A nanobody against a ChrR-like cupin domain

The site on this ChrR-like cupin domain-containing protein from Piscirickettsiaceae poses a problem of mixed chemistry. Its loops and strands put exposed backbone, hydrophobic side chains and charges close together, so a binder has to cover the greasy patches without stranding the polar groups beside them. All structures and binding outcomes here are computed, not measured.

Target sequence: MFVIKSEDNEYVESGIDGISQSSLWDNGTNGGTSLVRLKANAYFPSHSHPGWEQAYVLAGTINVGNVTLNKGDYLFAEPGDIHDARALEDTELLVFTEKGIELLENS

Starting nanobody: QVQLVESGGGVVQPGRSLRLSCAASGSLSGIVEVGWYRQAPGKQRELVASIYIALGEINYADSVKGRFTISRDNSKNTMYLQMNSLKPEDTAVYYCYARQYVEEYRMIGLSRRYWGQGTQVTVSS

Computed backbone of the complex, before any changes:
Amino acid sequence: MFVIKSEDNEYVESGIDGISQSSLWDNGTNGGTSLVRLKANAYFPSHSHPGWEQAYVLAGTINVGNVTLNKGDYLFAEPGDIHDARALEDTELLVFTEKGIELLENS
Amino acid sequence: QVQLVESGGGVVQPGRSLRLSCAASGSLSGIVEVGWYRQAPGKQRELVASIYIALGEINYADSVKGRFTISRDNSKNTMYLQMNSLKPEDTAVYYCYARQYVEEYRMIGLSRRYWGQGTQVTVSS
């Protein structure tokens, strides 16, 4: 058992404009748990999922592909799913992936 | 960018063995997973075997368990697939692959996948 207190979260700029991440757990298969902050209008490019992904909206509003998610909404992406994301306002997510995500070849 | 070159494919009789090699070159830091897929005519590409580098976890497709062995020689940046007791159903193009961390983005869990050109394995019947 380990604990990360919320005051100890350290967000690092991802290199994607307006998007930062705080890593909470590395599962050893390129996945794990993280917090993701997106500024309003930040765009996460299209990516594929080698394993499943779970996301929970802690704050804000985000389009994931063609679906709008609000605070309290939950997403399950199956292995093989491809989607992008765009924050409609400042947004915070809890994200858990089995095997990380993959950028498409041309992005 | 990772470059992958397969070798060792060919035509063999049922029950025989082949050893495939996958030599890696280019920028090799940050590789998180390597392995083999295969694609038989008219079928989807399917996973054969994989290695997750950090913990050394190895996975095999059920259809090859006990017959195929994946391994690495880190000193040569080469991965191998030893294929024993080959069956006609193993006939396919075999592709090695690698997933590499995307260093220009400091986002943990973000990778790119690279493929070899494939090598044909034919088990005659």

Numbering is sequential along each chain, rather than by an antibody scheme. The nanobody meets the target mainly through CDR3, with smaller contributions from CDR1 and CDR2. Each trial mutates the baseline, meaning the best design so far, and mutated residues always belong to the binder.

Trial 1 makes Arg99Leu in CDR3. The arginine forms a salt bridge with target Glu102, hydrogen bonds to the backbone of target Lys99 and rests against target Pro50. Relative to the baseline, the mutation greatly weakens the predicted association. No reliable pose emerges, plausibly because leucine can supply neither the charge nor the hydrogen bond.

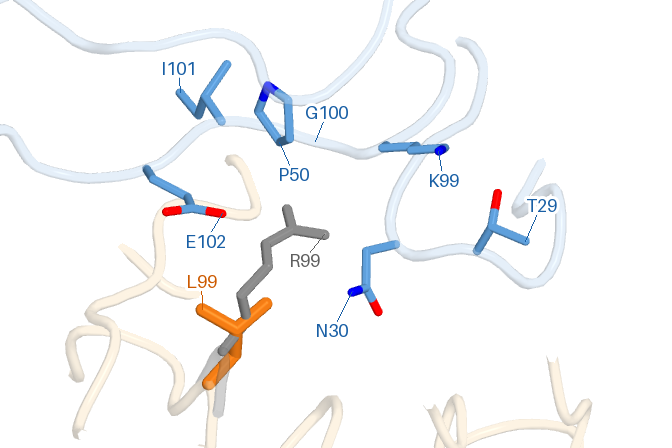
Arg99Leu near target Pro50, Lys99 and Glu102, with the old side chain gray, the new one orange and target residues blue. These views use one predicted model apiece and draw its polar contacts as dashes; a bond that most other predictions lack is treated as absent in the text.

Trial 2 makes Glu57Val in CDR2, where the glutamate only grazes target Thr29. Swapped into the baseline, valine boosts predicted binding and is carried forward. It just brushes target Gly28, while binder Arg99 loses contact with target Pro50. These contacts do not explain the gain, though shedding an unpaired charge near an acidic target may help.

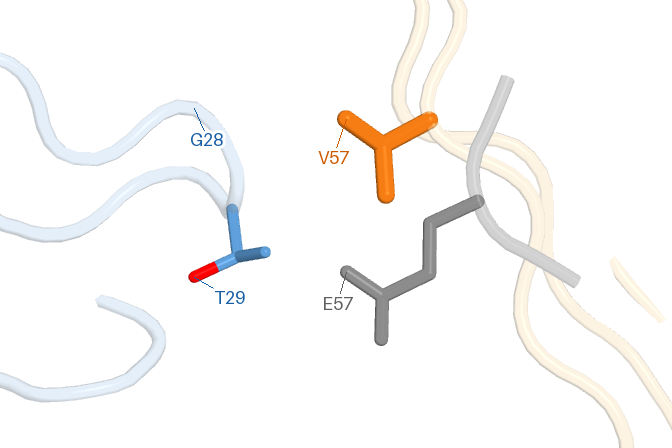
Glu57Val beside target Gly28 and Thr29.

Trial 3 combines Gly109Gln/Arg112Leu/Arg113Asn in CDR3. Gly109 pairs backbone to backbone with target Ile101, Arg112 lies against target Leu103, and Arg113 forms a salt bridge with target Glu102. The set leaves the nanobody a much weaker predicted binder. The pose changes: Gln109 hydrogen bonds to the backbone of target Tyr11 and Glu13, and the other new residues find no steady partner. Losing the backbone pairing and salt bridge together may release the loop.

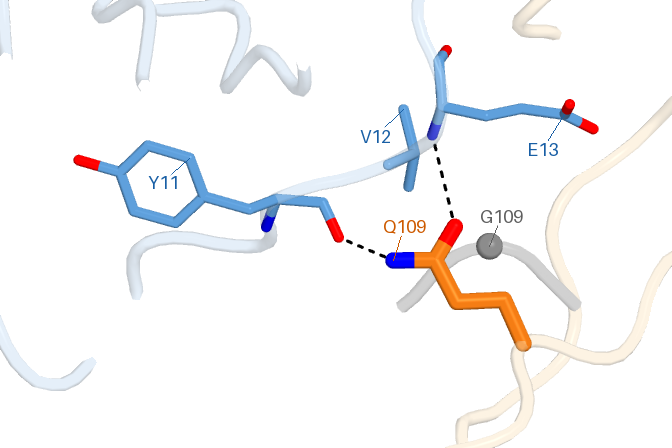
Gly109Gln near target Tyr11, Val12 and Glu13, with the old binder laid onto the variant's pose.

Trial 4 makes Val32Tyr/Tyr105Phe. Val32 in CDR1 touches target Asn30, and Tyr105 in CDR3 covers target Gly15, Ile16 and Leu103. All told, the variant is predicted to bind far more weakly. Tyr32 adds a hydrogen bond to Asn30, but Phe105 loses Leu103, and the binder's hydrogen bonds to the backbone of target Ser14 and Lys99 disappear. Either the added bulk or the missing hydroxyl could be shifting CDR3.

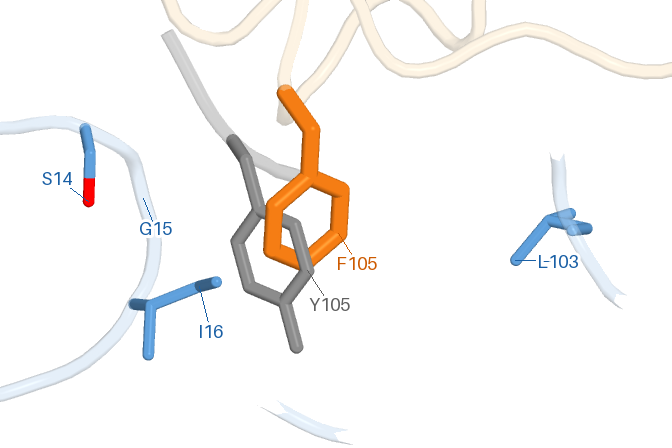
Tyr105Phe among target Ser14, Gly15, Ile16 and Leu103.

Trial 5 makes Arg99Lys/Tyr105Lys, replacing a partner of target Glu102 and the ring over target Gly15, Ile16 and Leu103. Where these mutations are made, predicted affinity falls steeply, and the model cannot place the binder with confidence. Lysine keeps the charge at 99 but lacks arginine's spread of hydrogen-bond donors, and at 105 it brings charge to a nonpolar patch. Either could be responsible.

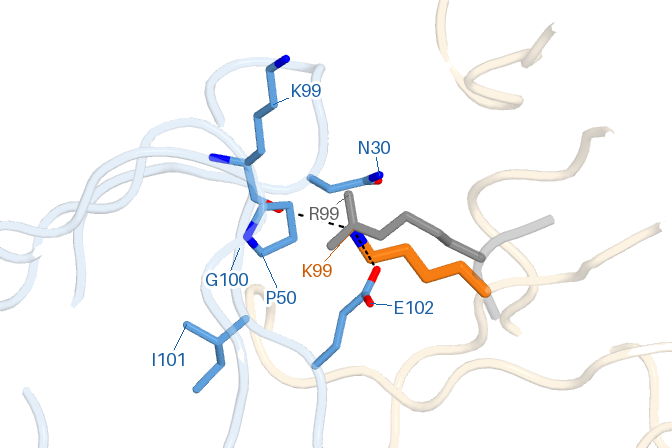
Arg99Lys near target Pro50, Lys99 and Glu102.

Trial 6 makes Tyr52Asp/Leu55Val/Gly109Ser. In CDR2, Tyr52 touches target Thr29 and Leu55 touches target Gly28, while Gly109 bonds to the backbone of target Ile101. Compared with the baseline, the combination produces much looser predicted binding. No dependable pose results. Trading a ring for an acid may strip away packing, and serine may crowd the glycine's place, but the effects cannot be separated.

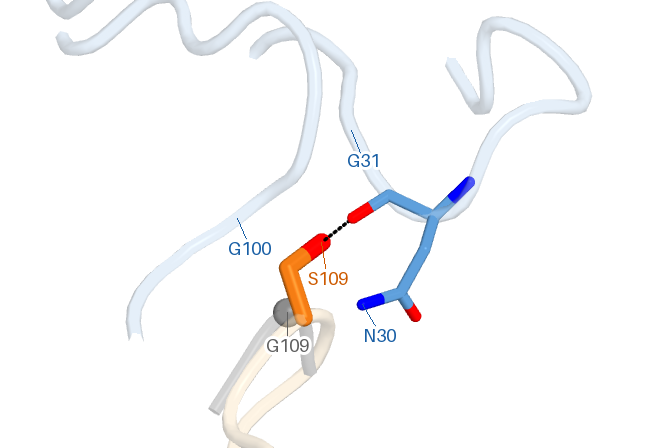
Gly109Ser near target Asn30, Gly31 and Gly100.

Trial 7 makes Ser111Thr, at a CDR3 residue that hydrogen bonds with the backbone of target Ile101 and Leu103. Relative to the baseline, threonine weakens the predicted association. It keeps the same bonds, so the contacts offer no explanation for the loss.

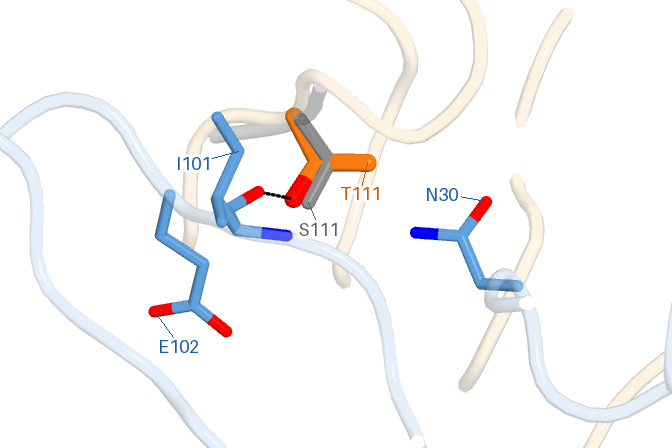
Ser111Thr beside target Asn30, Ile101 and Glu102.

Trial 8 makes Leu55Ser/Arg106Asn/Ser111Thr. Leu55 leans on target Gly28, Arg106 bonds to the backbone of target Glu13 and Ser14, and Ser111 pairs with target Ile101 and Leu103. Swapped in together, the mutations boost predicted binding and form the new baseline. Ser55 gains a hydrogen bond to the Gly28 backbone, Asn106 keeps the Ser14 bond, and Thr111 preserves the pairing. Binder Arg99, Met107 and Ile108 add contacts with target Pro50, Ile16 and Gln21, respectively. Since Thr111 alone is unfavorable, the gain probably comes from the other mutations or from the combination.

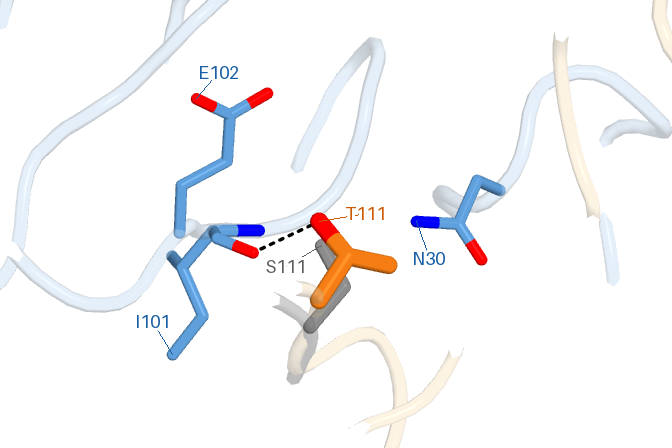
Ser111Thr, one of this trial's mutations, beside target Asn30, Ile101 and Glu102.

Trial 9 makes Val102Trp in CDR3, where valine sits against target Leu103. This leaves the nanobody a far weaker predicted binder. Tryptophan retains Leu103 and reaches target Glu105, but binder Met107 loses target Ile16 and binder Leu110 loses target Glu102. Despite some contacts gained elsewhere, the large ring seems to disturb the seating of the loop.

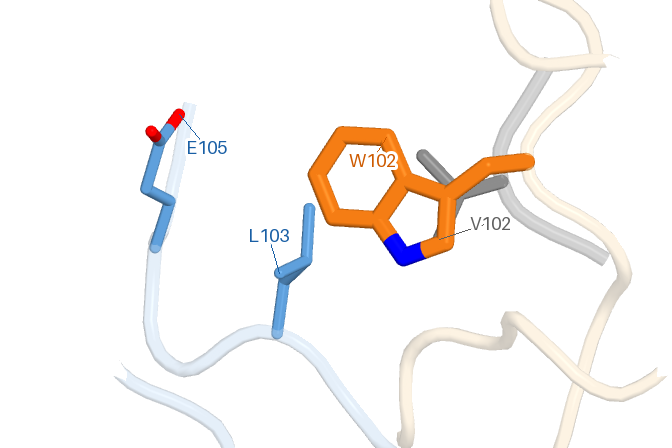
Val102Trp beside target Leu103 and Glu105.

Trial 10 makes Leu110Pro, at a CDR3 side chain nestled against target Ile101, Glu102 and Leu103. Overall, the variant is expected to bind much more weakly. Proline keeps Ile101 and Leu103 and adds target Ser14, Ile16 and Phe44, yet binder Tyr105 leaves target Gly15 and Ile16. Proline's constrained backbone probably reshapes the loop, so touching more residues need not mean a better fit.

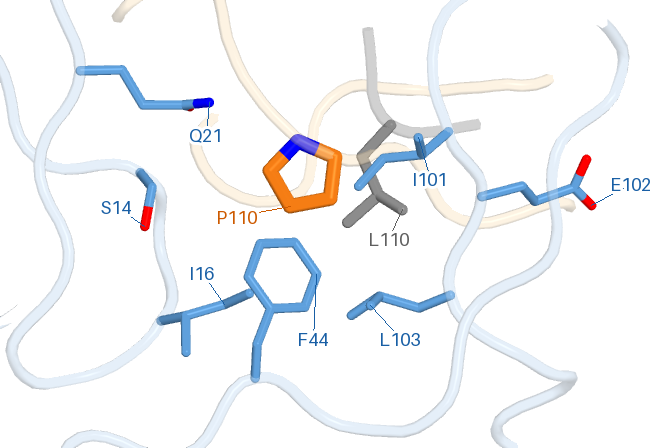
Leu110Pro among target Ser14, Ile16, Phe44, Ile101 and Leu103.

Trial 11 makes Tyr52Lys/Leu110Phe, altering the ring on target Thr29 and the leucine along target Ile101 to Leu103. With these mutations, computed affinity drops sharply, and no trustworthy pose is found. Phenylalanine may be too large for the leucine's space, or lysine may be a poor substitute for a flat ring.

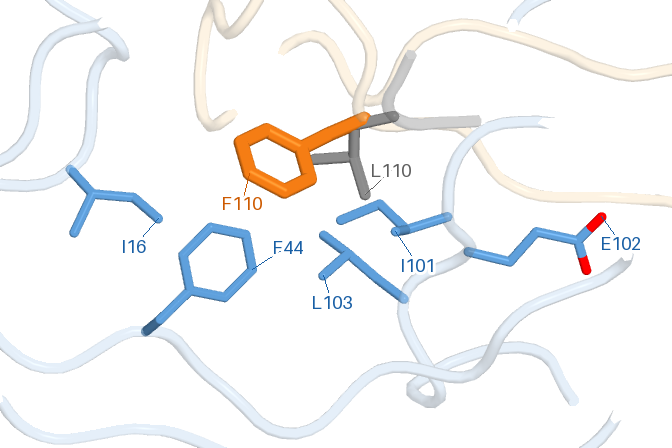
Leu110Phe near target Ile16, Phe44, Ile101 and Leu103.

Trial 12 makes Ser55Thr, where serine touches target Gly28 and hydrogen bonds to its backbone. Against the baseline, the mutation produces looser predicted binding. Threonine keeps both interactions, although binder Leu110 loses target Glu102. The extra methyl may sit awkwardly against the target loop, but the contacts give no clear cause.

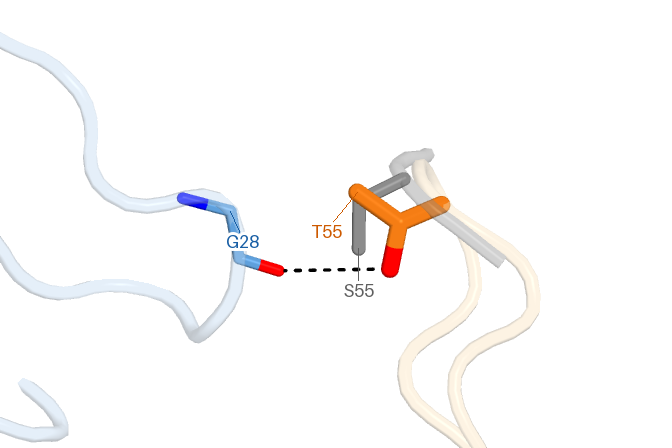
Ser55Thr beside target Gly28.

Trial 13 makes Met107Leu/Ile108Ser/Arg113Asn in CDR3. Met107 lies against target Ser14, Ile16, Gln21 and Phe44. Ile108 covers target Gln21 and Ser23, and Arg113 pairs with target Glu102. Relative to the baseline, the set greatly weakens the predicted association. Leu107 keeps the methionine's partners, Ser108 hydrogen bonds to Gln21 and Ser23, and Asn113 hydrogen bonds to Glu102. Such bonds compete with water and may not repay the lost packing and salt bridge.

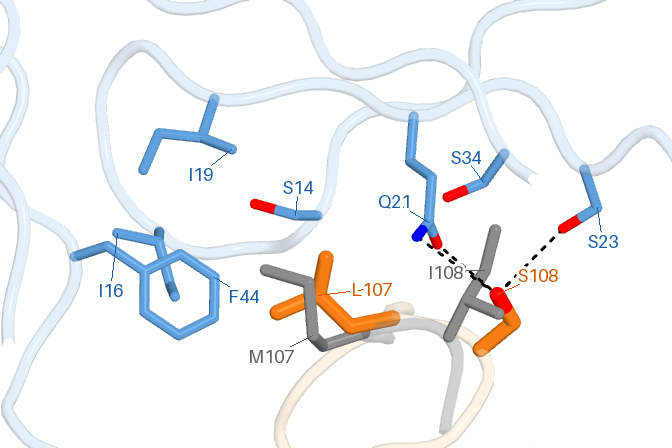
Met107Leu and Ile108Ser near target Ser14, Ile16, Gln21, Ser23 and Phe44.

Trial 14 makes Arg99Leu/Gly109Phe. Arg99 engages target Pro50, Lys99 and Glu102, while the Gly109 backbone bonds to target Asn30 and Ile101. Swapped into the baseline, the pair impairs predicted binding. Leu99 scarcely reaches Asn30 and Glu102, whereas Phe109 keeps the Ile101 bond and settles against target Asp26, Asn30, Gly31 and Gly32. The loss is milder than with Arg99Leu alone, so the ring may compensate in part, although the baselines differ.

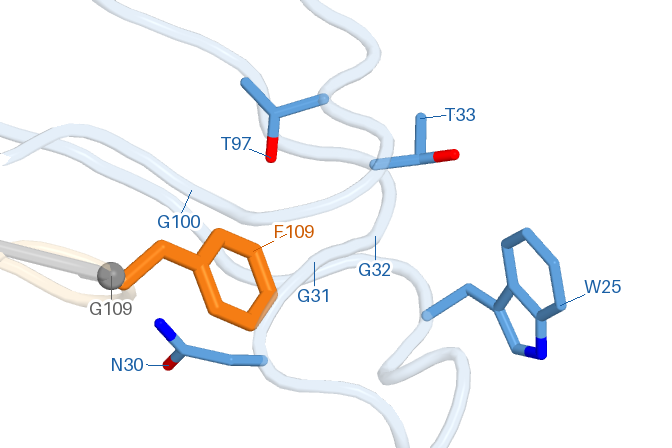
Gly109Phe near target Trp25, Asn30, Gly31 and Gly32.

Trial 15 makes Ser55Val/Leu110Arg, replacing the hydroxyl bonded to target Gly28 and the leucine beside target Ile101 and Leu103. The result is a much weaker predicted binder, with no convincing pose. Valine cannot make the serine's side-chain hydrogen bond, and arginine brings charge to hydrophobic neighbors, so both may contribute.

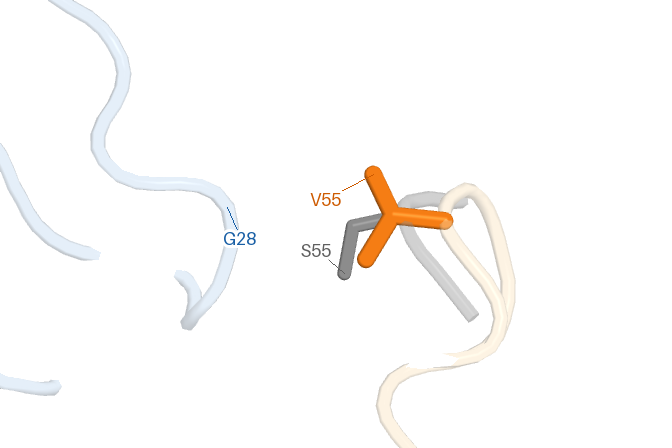
Ser55Val beside target Gly28, with the variant laid onto the earlier design's pose.

Trial 16 makes Tyr105Asp, where the ring now rests on target Gly15 and Ile16. All told, the variant is modelled to bind far more weakly. Aspartate only skims target Glu13 and Ser14. Binder Asn106 loses its Ser14 bond, and binder Met107 slides from target Ile16 and Phe44 toward Val12. A short acid probably cannot cover this patch and may be repelled by Glu13.

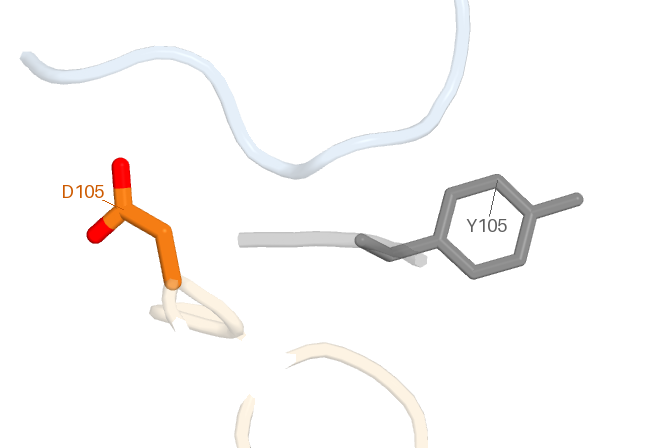
Tyr105Asp, with the old binder laid onto the variant's pose and no target residue close enough to draw.

Trial 17 makes Leu110Phe/Arg113Tyr. Leu110 contacts target Ile101 to Leu103, and Arg113 forms its salt bridge with target Glu102. Where both are replaced, predicted affinity falls a long way and the pose becomes uncertain. Tyrosine removes the charge pairing, and phenylalanine may again crowd position 110, though it is never tested alone.

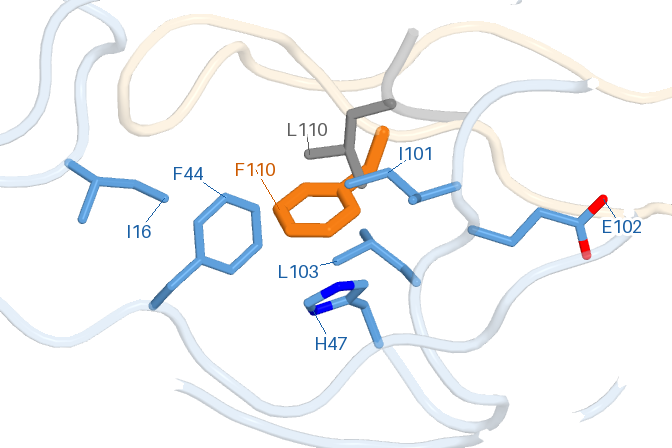
Leu110Phe near target Ile16, Phe44, Ile101 and Leu103, with the variant laid onto the earlier design's pose.

Trial 18 makes Val57Ile/Met107Val. Val57 now touches target Thr29, and Met107 contacts target Ser14, Ile16, Gln21 and Phe44. Compared with the baseline, the pair produces tighter predicted binding and is carried forward. Ile57 spans target Gly28 and Thr29, while Val107 gives up Gln21 but keeps the rest. Better coverage at 57 or a less flexible side chain at 107 could account for the gain.

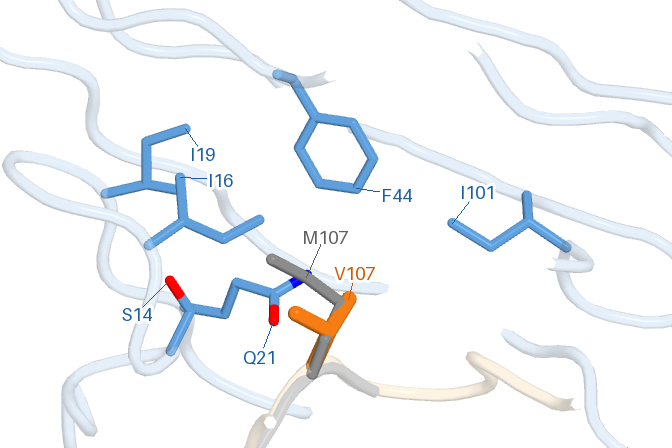
Met107Val among target Ser14, Ile16, Gln21 and Phe44.

Trial 19 makes Tyr105Arg/Thr111Ile. Tyr105 covers target Gly15 and Ile16, and Thr111 bonds with the backbone of target Ile101 and Leu103. Relative to the baseline, the pair severely weakens the predicted association, leaving no credible pose. Charge at 105 again accompanies a large loss, but isoleucine also removes a hydroxyl that probably supports the pairing with Ile101.

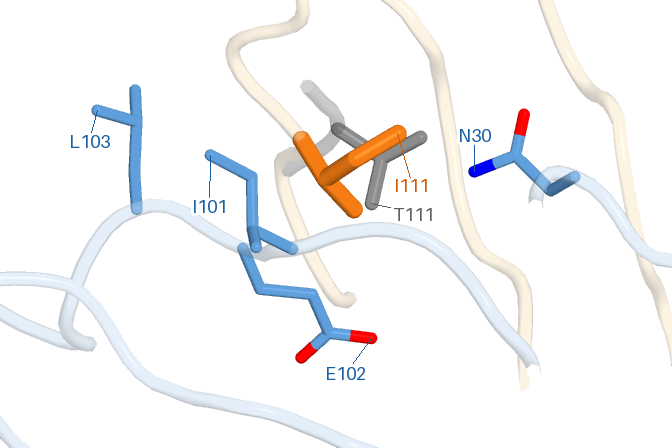
Tyr105Arg's partner mutation Thr111Ile near target Asn30, Ile101, Glu102 and Leu103, with the variant laid onto the earlier design's pose.

The best design overall comes from trial 18 and carries Leu55Ser/Glu57Ile/Arg106Asn/Met107Val/Ser111Thr. It is predicted to bind far better than the starting nanobody, with a confidently modelled interface.

Final nanobody: QVQLVESGGGVVQPGRSLRLSCAASGSLSGIVEVGWYRQAPGKQRELVASIYIASGIINYADSVKGRFTISRDNSKNTMYLQMNSLKPEDTAVYYCYARQYVEEYNVIGLTRRYWGQGTQVTVSS

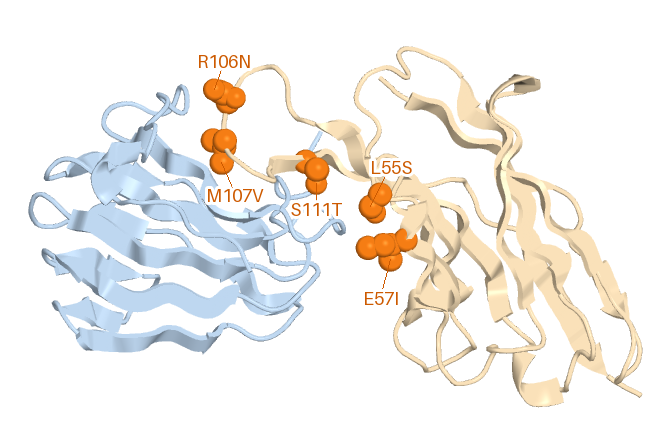
The whole final complex, with the target pale blue, the binder pale orange and side chains that differ from the start as orange spheres.

The predictions favor a CDR3 that pairs its backbone with target Ile101 and Leu103 through positions 109 and 111, and with target Ser14 through 106. They favor arginines at 99 and 113 around target Glu102, although 113 is only changed alongside other mutations. The hydrophobic patches suit moderate aliphatic side chains: binder Val102 and Leu110 against target Leu103, Val107 against target Ile16 and Phe44, and Ile108 over target Gln21 and Ser23. Tyrosine remains the preferred cover at 105 for target Gly15 and Ile16. Position 111 appears to suit a small hydroxyl residue, with no evidence that threonine improves on serine.

In CDR2, the predictions favor keeping Tyr52 on target Thr29, with serine at 55 bonding to the target Gly28 backbone and a branched hydrophobic residue at 57. They disfavor charge at 105, tryptophan at 102, proline at 110, threonine at 55 and the loss of arginine at 99. Bulk or charge at 110 also looks unfavorable, on evidence from combined mutations. Above all, they disfavor gaining a local contact at the expense of how the rest of CDR3 sits on the target.